Engineer: The target is a DUF982 domain-containing protein from Labrys, possibly just one domain of it. Its sequence: MDDKKLWSCPVRFETGLGQYRTIADTEDAIRFMASNWPTVGGEAHESAQQICIEALEGYVPADDARDAFIEACCEARIIVMSSA

The binder is an antibody Fv, starting as: VH: DVQLQESGPSLVKPSQTLSLTCSVTGDSVSSGGWSWIRKFPGNRLEYMGFVNYDGSTYYNPSLKSRISITRDTSKNQYYLDLNSVTTEDTATYYCANNGGKYWGQGTLVTVSA VL: DIVLTQSPATLSVTPGNSVSLSCRASQSVLFLLHWYQQKSHESPRLLIKYSNKLESGIPSRFSGSGSGTDFTLSINSVETEDFGMYFCQQRLSQPYTFGGGTKLEIK

Predicted structure:
């Protein structure tokens, strides 16, 4: 998968009534934040978008985008499930 | 002030390897992503690939069996190798930072017998 | 690959008039679309990043709008130095493809 950087550990969360979503890369994360976000956004949401952009541009590790996405989930009250 | 400069041959014979160098000043090759883009006759632009801050690469699938992008952080340069060229590889080749703000001047490479 | 279709292929305009250039994506690229200008014998010049953000040093007569699949570059009161090629590029999904370009020429 050298054409797309996967996160070292995917993020899994419930989207509604037993429905689950798994996000495993930066492109999928930014798509989700842009079209499926449950709130108007906030500082963590905006920071996550910027960090995702930086990861897509090759300036920061993909896992930095993962960490920022998790912080945005916390801000939006999305409960992230442990994927260990 | 970031500046990029392409260098290499302007004429390459079919079946040979096209090899180009991009010299970067004003920023470190190890601090960001760096791309190769080419423009064919007829004004069509093709994104060829990049080398990431950590040395990992992405290659356009249309080129992936023939392309190699490498870097030398001690010289602050990165490189394009395109194997087994044909006349269809005749184009102006640009180096650029991955964000698209800084571009080299471009170098025309003609592939001809 | 995400295909970007630019229209029209050629746009003739008298200096002083305003124009709009279209870029359509084959699937959503969100806001991750750049606009470039390329004049004869020059390298591409970034004008607009991320759909609507004017790059530092670019005249304010240039503006961008749109999201998803439909994007517009607008030039208010075209000047003689604005003639040349204009390209869009999506930055969401690799490979980061370009549109086929619009040639802006004097009428």
């Amino acid at each position: 998968m050298d054409d797309k950087k996967l996160w070292s550990c995917p993020v899994r969360f419930e989207t509604g009534l037993g429905q689950y979503r798994t996000i495993a890369d930066t492109e999928d994360a930014i798509r989700f934040m842009a079209s499926n976000w449950p709130t108007v956004g906030g500082e963590a949401h905006e920071s996550a978008q910027q960090i995702c952009i930086e990861a897509l541009e090759g300036y920061v590790p993909a896992d930095d985008a993962r960490d920022a996405f998790i912080e945005a989930c916390c801000e939006a009250r999305i409960i992230v499930m442990s994927s260990a | 002030d970031v500046q990029l400069q392409e260098s290499g041959p302007s004429l390459v014979k079919p079946s040979q390897t096209l090899s180009l160098t991009c010299s970067v000043t004003g920023d470190s090759v190890s601090s960001g992503g760096w791309s190769w883009i080419r423009k064919f006759p007829g004004n069509r632009l093709e994104y060829m690939g990049f080398v990431n801050y950590d040395g990992s690469t992405y290659y356009n699938p249309s080129l992936k069996s023939r392309i190699s992008i490498t870097r030398d952080t001690s010289k602050n340069q990165y490189y394009l190798d395109l194997n087994s060229v044909t006349t269809e590889d005749t184009a102006t080749y640009y180096c650029a930072n991955n964000g698209g703000k800084y571009w080299g001047q471009g170098t025309l490479v003609t592939v001809s017998a | 690959d995400i295909v970007l279709t630019q229209s029209p292929a050629t746009l003739s305009v008298t200096p002083g008039n305003s124009v709009s250039l279209s870029c359509r994506a084959s699937q959503s690229v969100l806001f991750l679309l750049h606009w470039y200008q390329q004049k004869s014998h020059e390298s591409p010049r970034l004008l607009i990043k991320y759909s609507n953000k004017l790059e530092s040093g670019i005249p304010s007569r240039f503006s961008g709008s749109g999201s998803g699949t439909d994007f517009t570059l607008s030039i208010n009161s075209v000047e003689t130095e604005d003639f040349g090629m204009y390209f869009c590029q999506q930055r969401l999904s690799q490979p980061y493809t370009f549109g086929g370009g619009t040639k802006l020429e004097i009428k």

Where does it sit?

Analyst: On a helical surface and neighboring loops. Binder residues are marked HC for heavy chain or LC for light, unmarked residues are the target's, and numbering is sequential along each chain. The HC meets Asp3, Lys5 and the stretch from Glu57 to Pro61, while the LC covers helical residues including Glu27, Ile30, Arg31 and Ile53. Every structure and outcome here comes from a prediction model, with nothing measured in a lab. Each design is compared with the parent, the best so far.

Engineer: What does LC K53R + Q94L do?

Analyst: The calculation strongly disfavors it and finds no reliable pose. LC Lys53 in CDR-L2 has no stable contact, and LC Gln94 in CDR-L3 only grazes Asp3, so the contacts don't explain the loss.

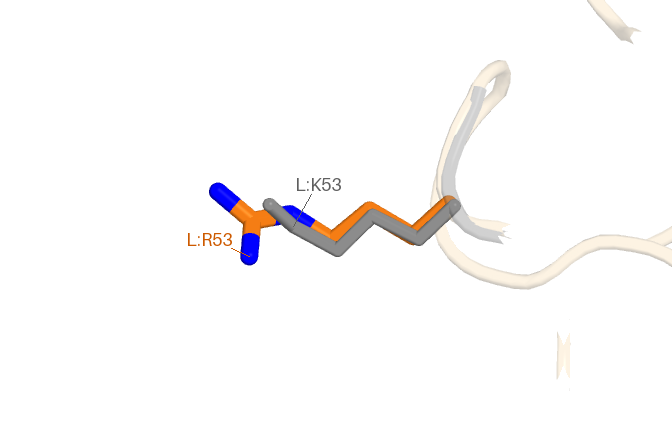
LC K53R overlaid on the parent's pose, old side chain gray and new orange, with no target residue near enough to appear in blue. In every panel, a dashed line is a polar contact in that particular model; a bond that most other predictions lack is treated as absent in the text.

Engineer: And HC S56T + LC S93G?

Analyst: Also strongly disfavored, with no trustworthy placement. In the parent, HC Ser56 hydrogen-bonds to Lys5 and LC Ser93 to Glu27. Threonine adds a branch and glycine removes a hydroxyl, so either could disturb a polar anchor.

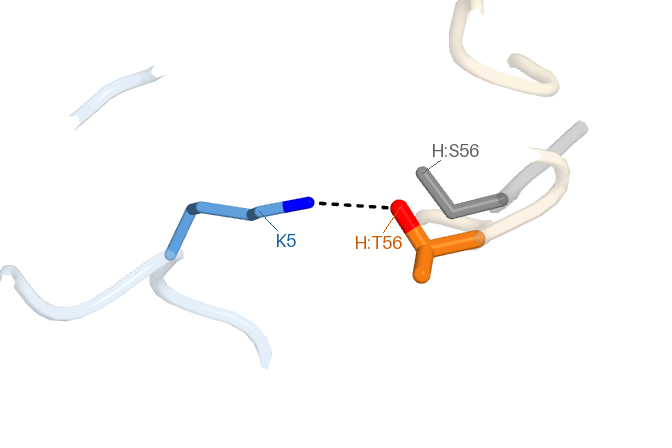
HC S56T beside the target's Lys5.

Engineer: How about HC N98H + LC S28G?

Analyst: This pair is heavily disfavored, and the pose becomes uncertain. HC Asn98 in CDR-H3 rests against Glu57 and hydrogen-bonds to its backbone, an arrangement a histidine ring may not match. LC Ser28 only brushes Arg31, but its edit can't be cleared.

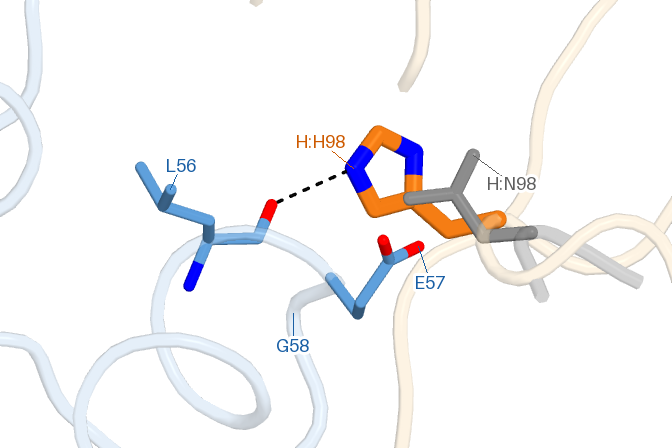
HC N98H with the target's Leu56, Glu57 and Gly58.

Engineer: What about LC Y50S + L92F?

Analyst: The calculation disfavors it by a wide margin and settles on no pose. Serine gives up the ring that LC Tyr50 lays against Ile53, while phenylalanine enlarges LC Leu92, which sits against Glu27 and Arg31.

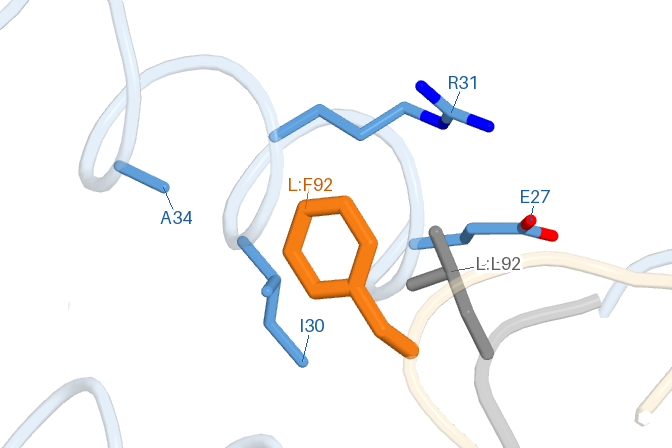
LC L92F with the target's Glu27, Ile30, Arg31 and Ala34.

Engineer: And LC L92F alone?

Analyst: Strongly disfavored, again without a dependable pose. The space by Glu27 and Arg31 seems to suit leucine better than a rigid ring. This edit suffices for the loss, so the effect of LC Y50S remains unknown.

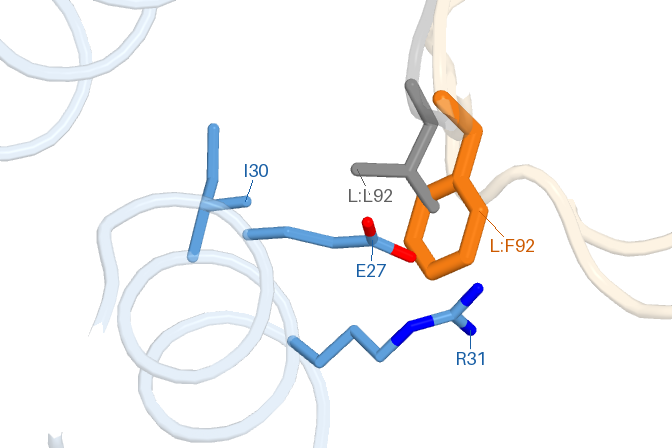
LC L92F overlaid on the parent's pose, with the target's Glu27, Ile30 and Arg31.

Engineer: How does HC Y53F + LC Y96F fare?

Analyst: It is favored by the calculation and becomes the parent. Both edits remove a hydroxyl. HC Phe53 in CDR-H2 lies along Gly58 to Pro61, without the tyrosine's backbone bond to Gly58. LC Phe96 loses the hydrogen bond to Leu56's backbone and only skims that residue. The HC Asp54 salt bridge to Lys5 and the HC Asn97 bond to Tyr59 also go, so the contacts leave the gain unexplained.

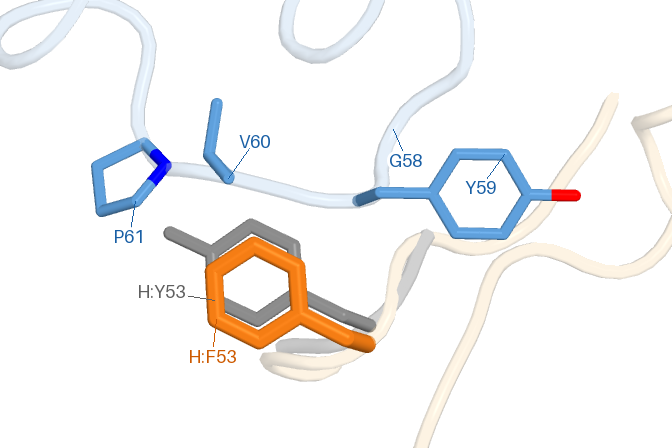
HC Y53F against the target's Gly58, Tyr59, Val60 and Pro61.

Engineer: What happens with HC G32R + LC R91Q?

Analyst: That is sharply disfavored, leaving no credible pose. LC Arg91 forms a salt bridge with Glu57, which neutral glutamine cannot do. HC Gly32 in CDR-H1 sits just by Tyr59, where arginine may be too bulky. Either could be responsible.

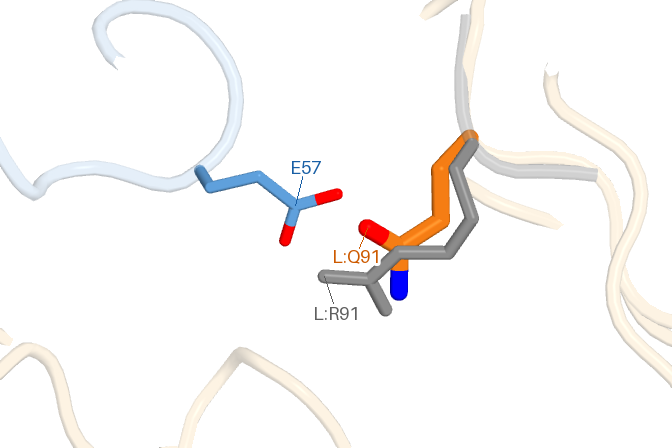
LC R91Q overlaid on the parent's pose, with the target's Glu57.

Engineer: And reverting with HC F53Y?

Analyst: The calculation is indifferent, so the parent stays. Tyrosine regains the backbone bond to Gly58 and still covers Val60 and Pro61, while HC Asn98 settles against Glu57. That suggests the earlier gain owes more to LC Y96F.

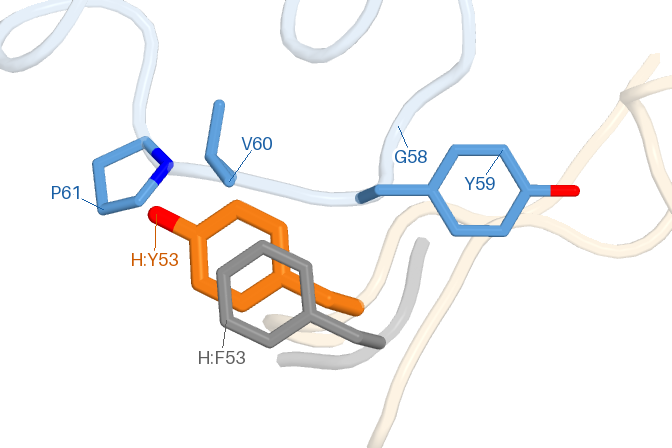
HC F53Y with the target's loop from Gly58 to Pro61.

Engineer: What does HC G99R do?

Analyst: The calculation strongly favors it, making it the new parent. HC Gly99 in CDR-H3 offers only a backbone hydrogen bond to Tyr59. Arginine forms a salt bridge with Glu57 and lies against Tyr59, plausibly suiting both the acid and the ring. HC Gly33 also gains hydrogen bonds to Gly58 and Tyr59, and HC Phe50 reaches Glu57, though HC Asn52 leaves Gly58.

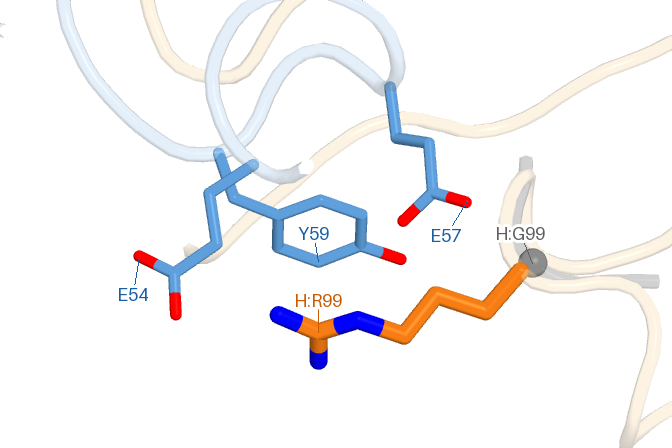
HC G99R with the target's Glu54, Glu57 and Tyr59.

Engineer: What about HC S56K + R99L?

Analyst: Heavily disfavored. HC Leu99 still touches Glu57 and Tyr59 but cannot form the salt bridge, and the HC Gly33 bonds vanish. HC Lys56 loses serine's bond to Lys5, perhaps because like charges repel. The pair doesn't reveal which costs more.

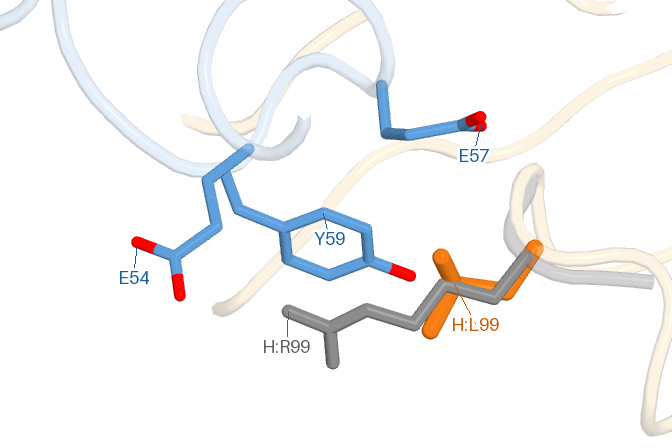
HC R99L with the target's Glu54, Glu57 and Tyr59.

Engineer: And LC Q94N?

Analyst: It is neither favored nor disfavored, and isn't kept. The shorter amide trades a faint touch on Leu56 for one on Asp3. A few contacts shift elsewhere, but this side chain appears peripheral.

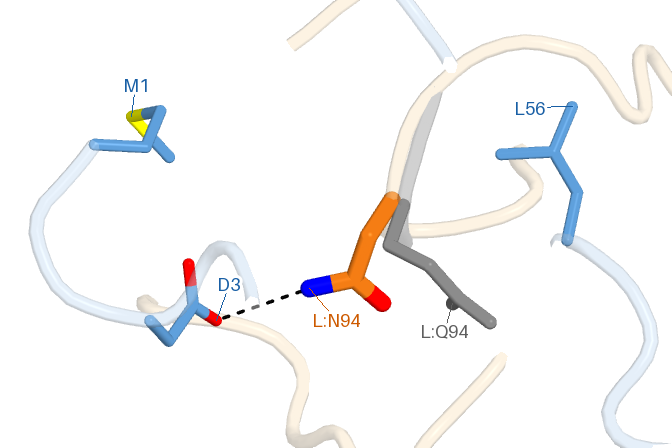
LC Q94N with the target's Met1, Asp3 and Leu56.

Engineer: How does HC S56D + LC F31W come out?

Analyst: Favored by the calculation, so both edits carry forward. HC Asp56 turns serine's hydrogen bond with Lys5 into a salt bridge, while HC Asp54 loses its own bridge to that lysine. In CDR-L1, LC Phe31 touches only Ile53, whereas the broader tryptophan also reaches Ile30 and Gln49. Charge pairing and wider nonpolar cover could each help, and neither is isolated.

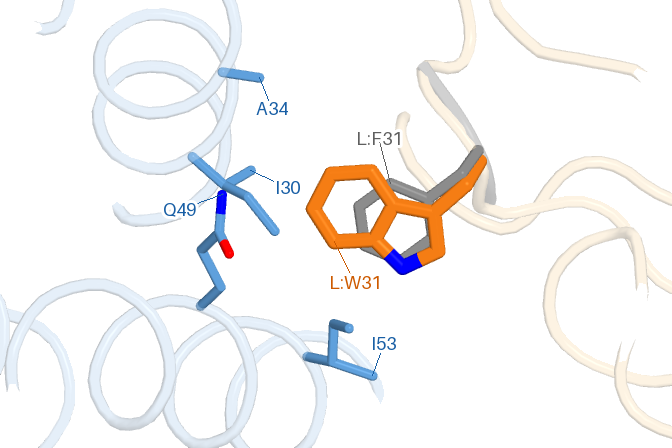
LC F31W with the target's Ile30, Ala34, Gln49 and Ile53.

Engineer: What does HC F53Y do on this parent?

Analyst: The calculation has no real preference, and phenylalanine stays. Both residues bond backbone to backbone with Gly58 and cover Tyr59, Val60 and Pro61, so the hydroxyl appears to add nothing.

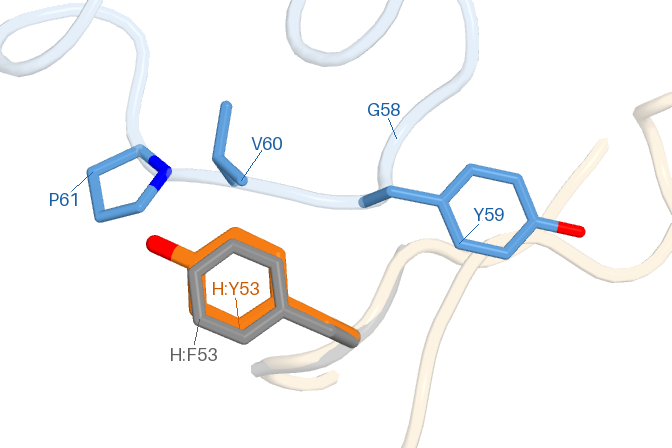
HC F53Y beside the target's Gly58, Tyr59, Val60 and Pro61.

Engineer: And HC F50Y + F53W?

Analyst: About level, so the parent holds. HC Tyr50 keeps Gly58 but lets go of Glu57. HC Trp53 bonds to Tyr59's backbone instead of Gly58's, and covers Tyr59 and Pro61 but not Val60. HC Asn52 gains a hydrogen bond to Gly58 as HC Gly33 loses its own, and HC Thr57 gains one to Lys5. The trades may simply cancel.

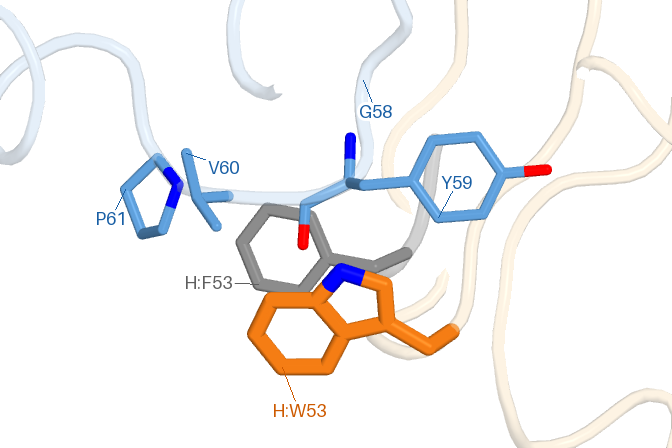
HC F53W with the target's loop from Gly58 to Pro61.

Engineer: How about HC F53Y + LC S51A?

Analyst: The calculation treats it as a tie, and neither edit is kept. HC Tyr53 reproduces phenylalanine's contacts, and LC position 51 makes no lasting contact as serine or alanine.

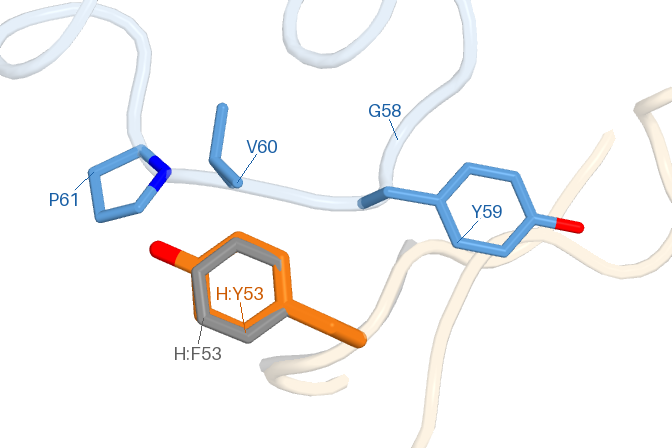
HC F53Y against the target's Gly58 through Pro61.

Engineer: And HC N52S?

Analyst: Essentially unchanged, so asparagine remains. Both small polar residues rest against Gly58, suggesting the amide is dispensable here.

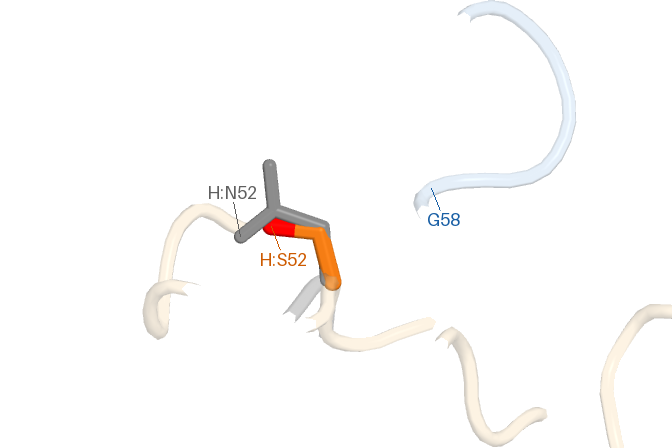
HC N52S beside the target's Gly58.

Engineer: Which design is best overall?

Analyst: The one carrying HC Y53F + S56D + G99R and LC F31W + Y96F. The calculation strongly favors it over the start and models its interface confidently, though real binding is unknown. Its sequence: VH: DVQLQESGPSLVKPSQTLSLTCSVTGDSVSSGGWSWIRKFPGNRLEYMGFVNFDGDTYYNPSLKSRISITRDTSKNQYYLDLNSVTTEDTATYYCANNRGKYWGQGTLVTVSA VL: DIVLTQSPATLSVTPGNSVSLSCRASQSVLWLLHWYQQKSHESPRLLIKYSNKLESGIPSRFSGSGSGTDFTLSINSVETEDFGMYFCQQRLSQPFTFGGGTKLEIK

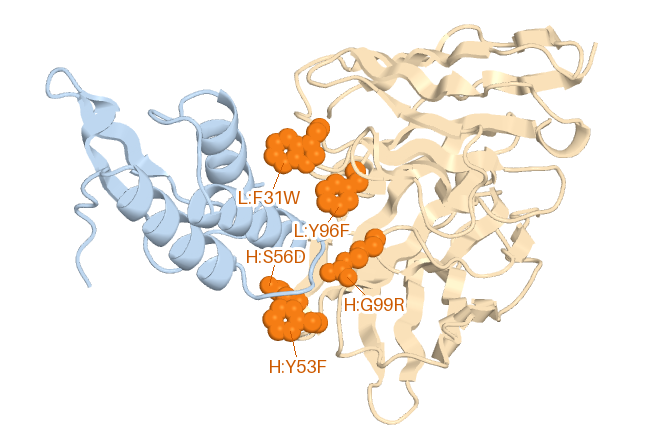
The final complex, target pale blue and binder pale orange, with side chains changed from the start as orange spheres.

Engineer: So what does this target want from a binder?

Analyst: The predictions favor positive charge around Glu57, supplied by HC Arg99 and LC Arg91, with HC G99R the clearest single gain. They favor an aromatic at HC 53 along Tyr59 to Pro61, where phenylalanine and tyrosine do equally well, and the best design adds backbone bonds to Gly58. It covers Ile30, Ile53 and Leu56 with nonpolar side chains, including LC Leu30, Trp31 and Phe96. At the edges, HC Asp56 pairs with Lys5 and LC Ser93 bonds to Glu27. Support for LC Trp31 and HC Asp56 comes only from the two together.

The clearest thing to avoid is phenylalanine in place of LC Leu92. Designs that remove either arginine at Glu57, put lysine beside Lys5, or replace HC Asn98 or LC Ser93 are also disfavored, though each of those edits comes paired with another.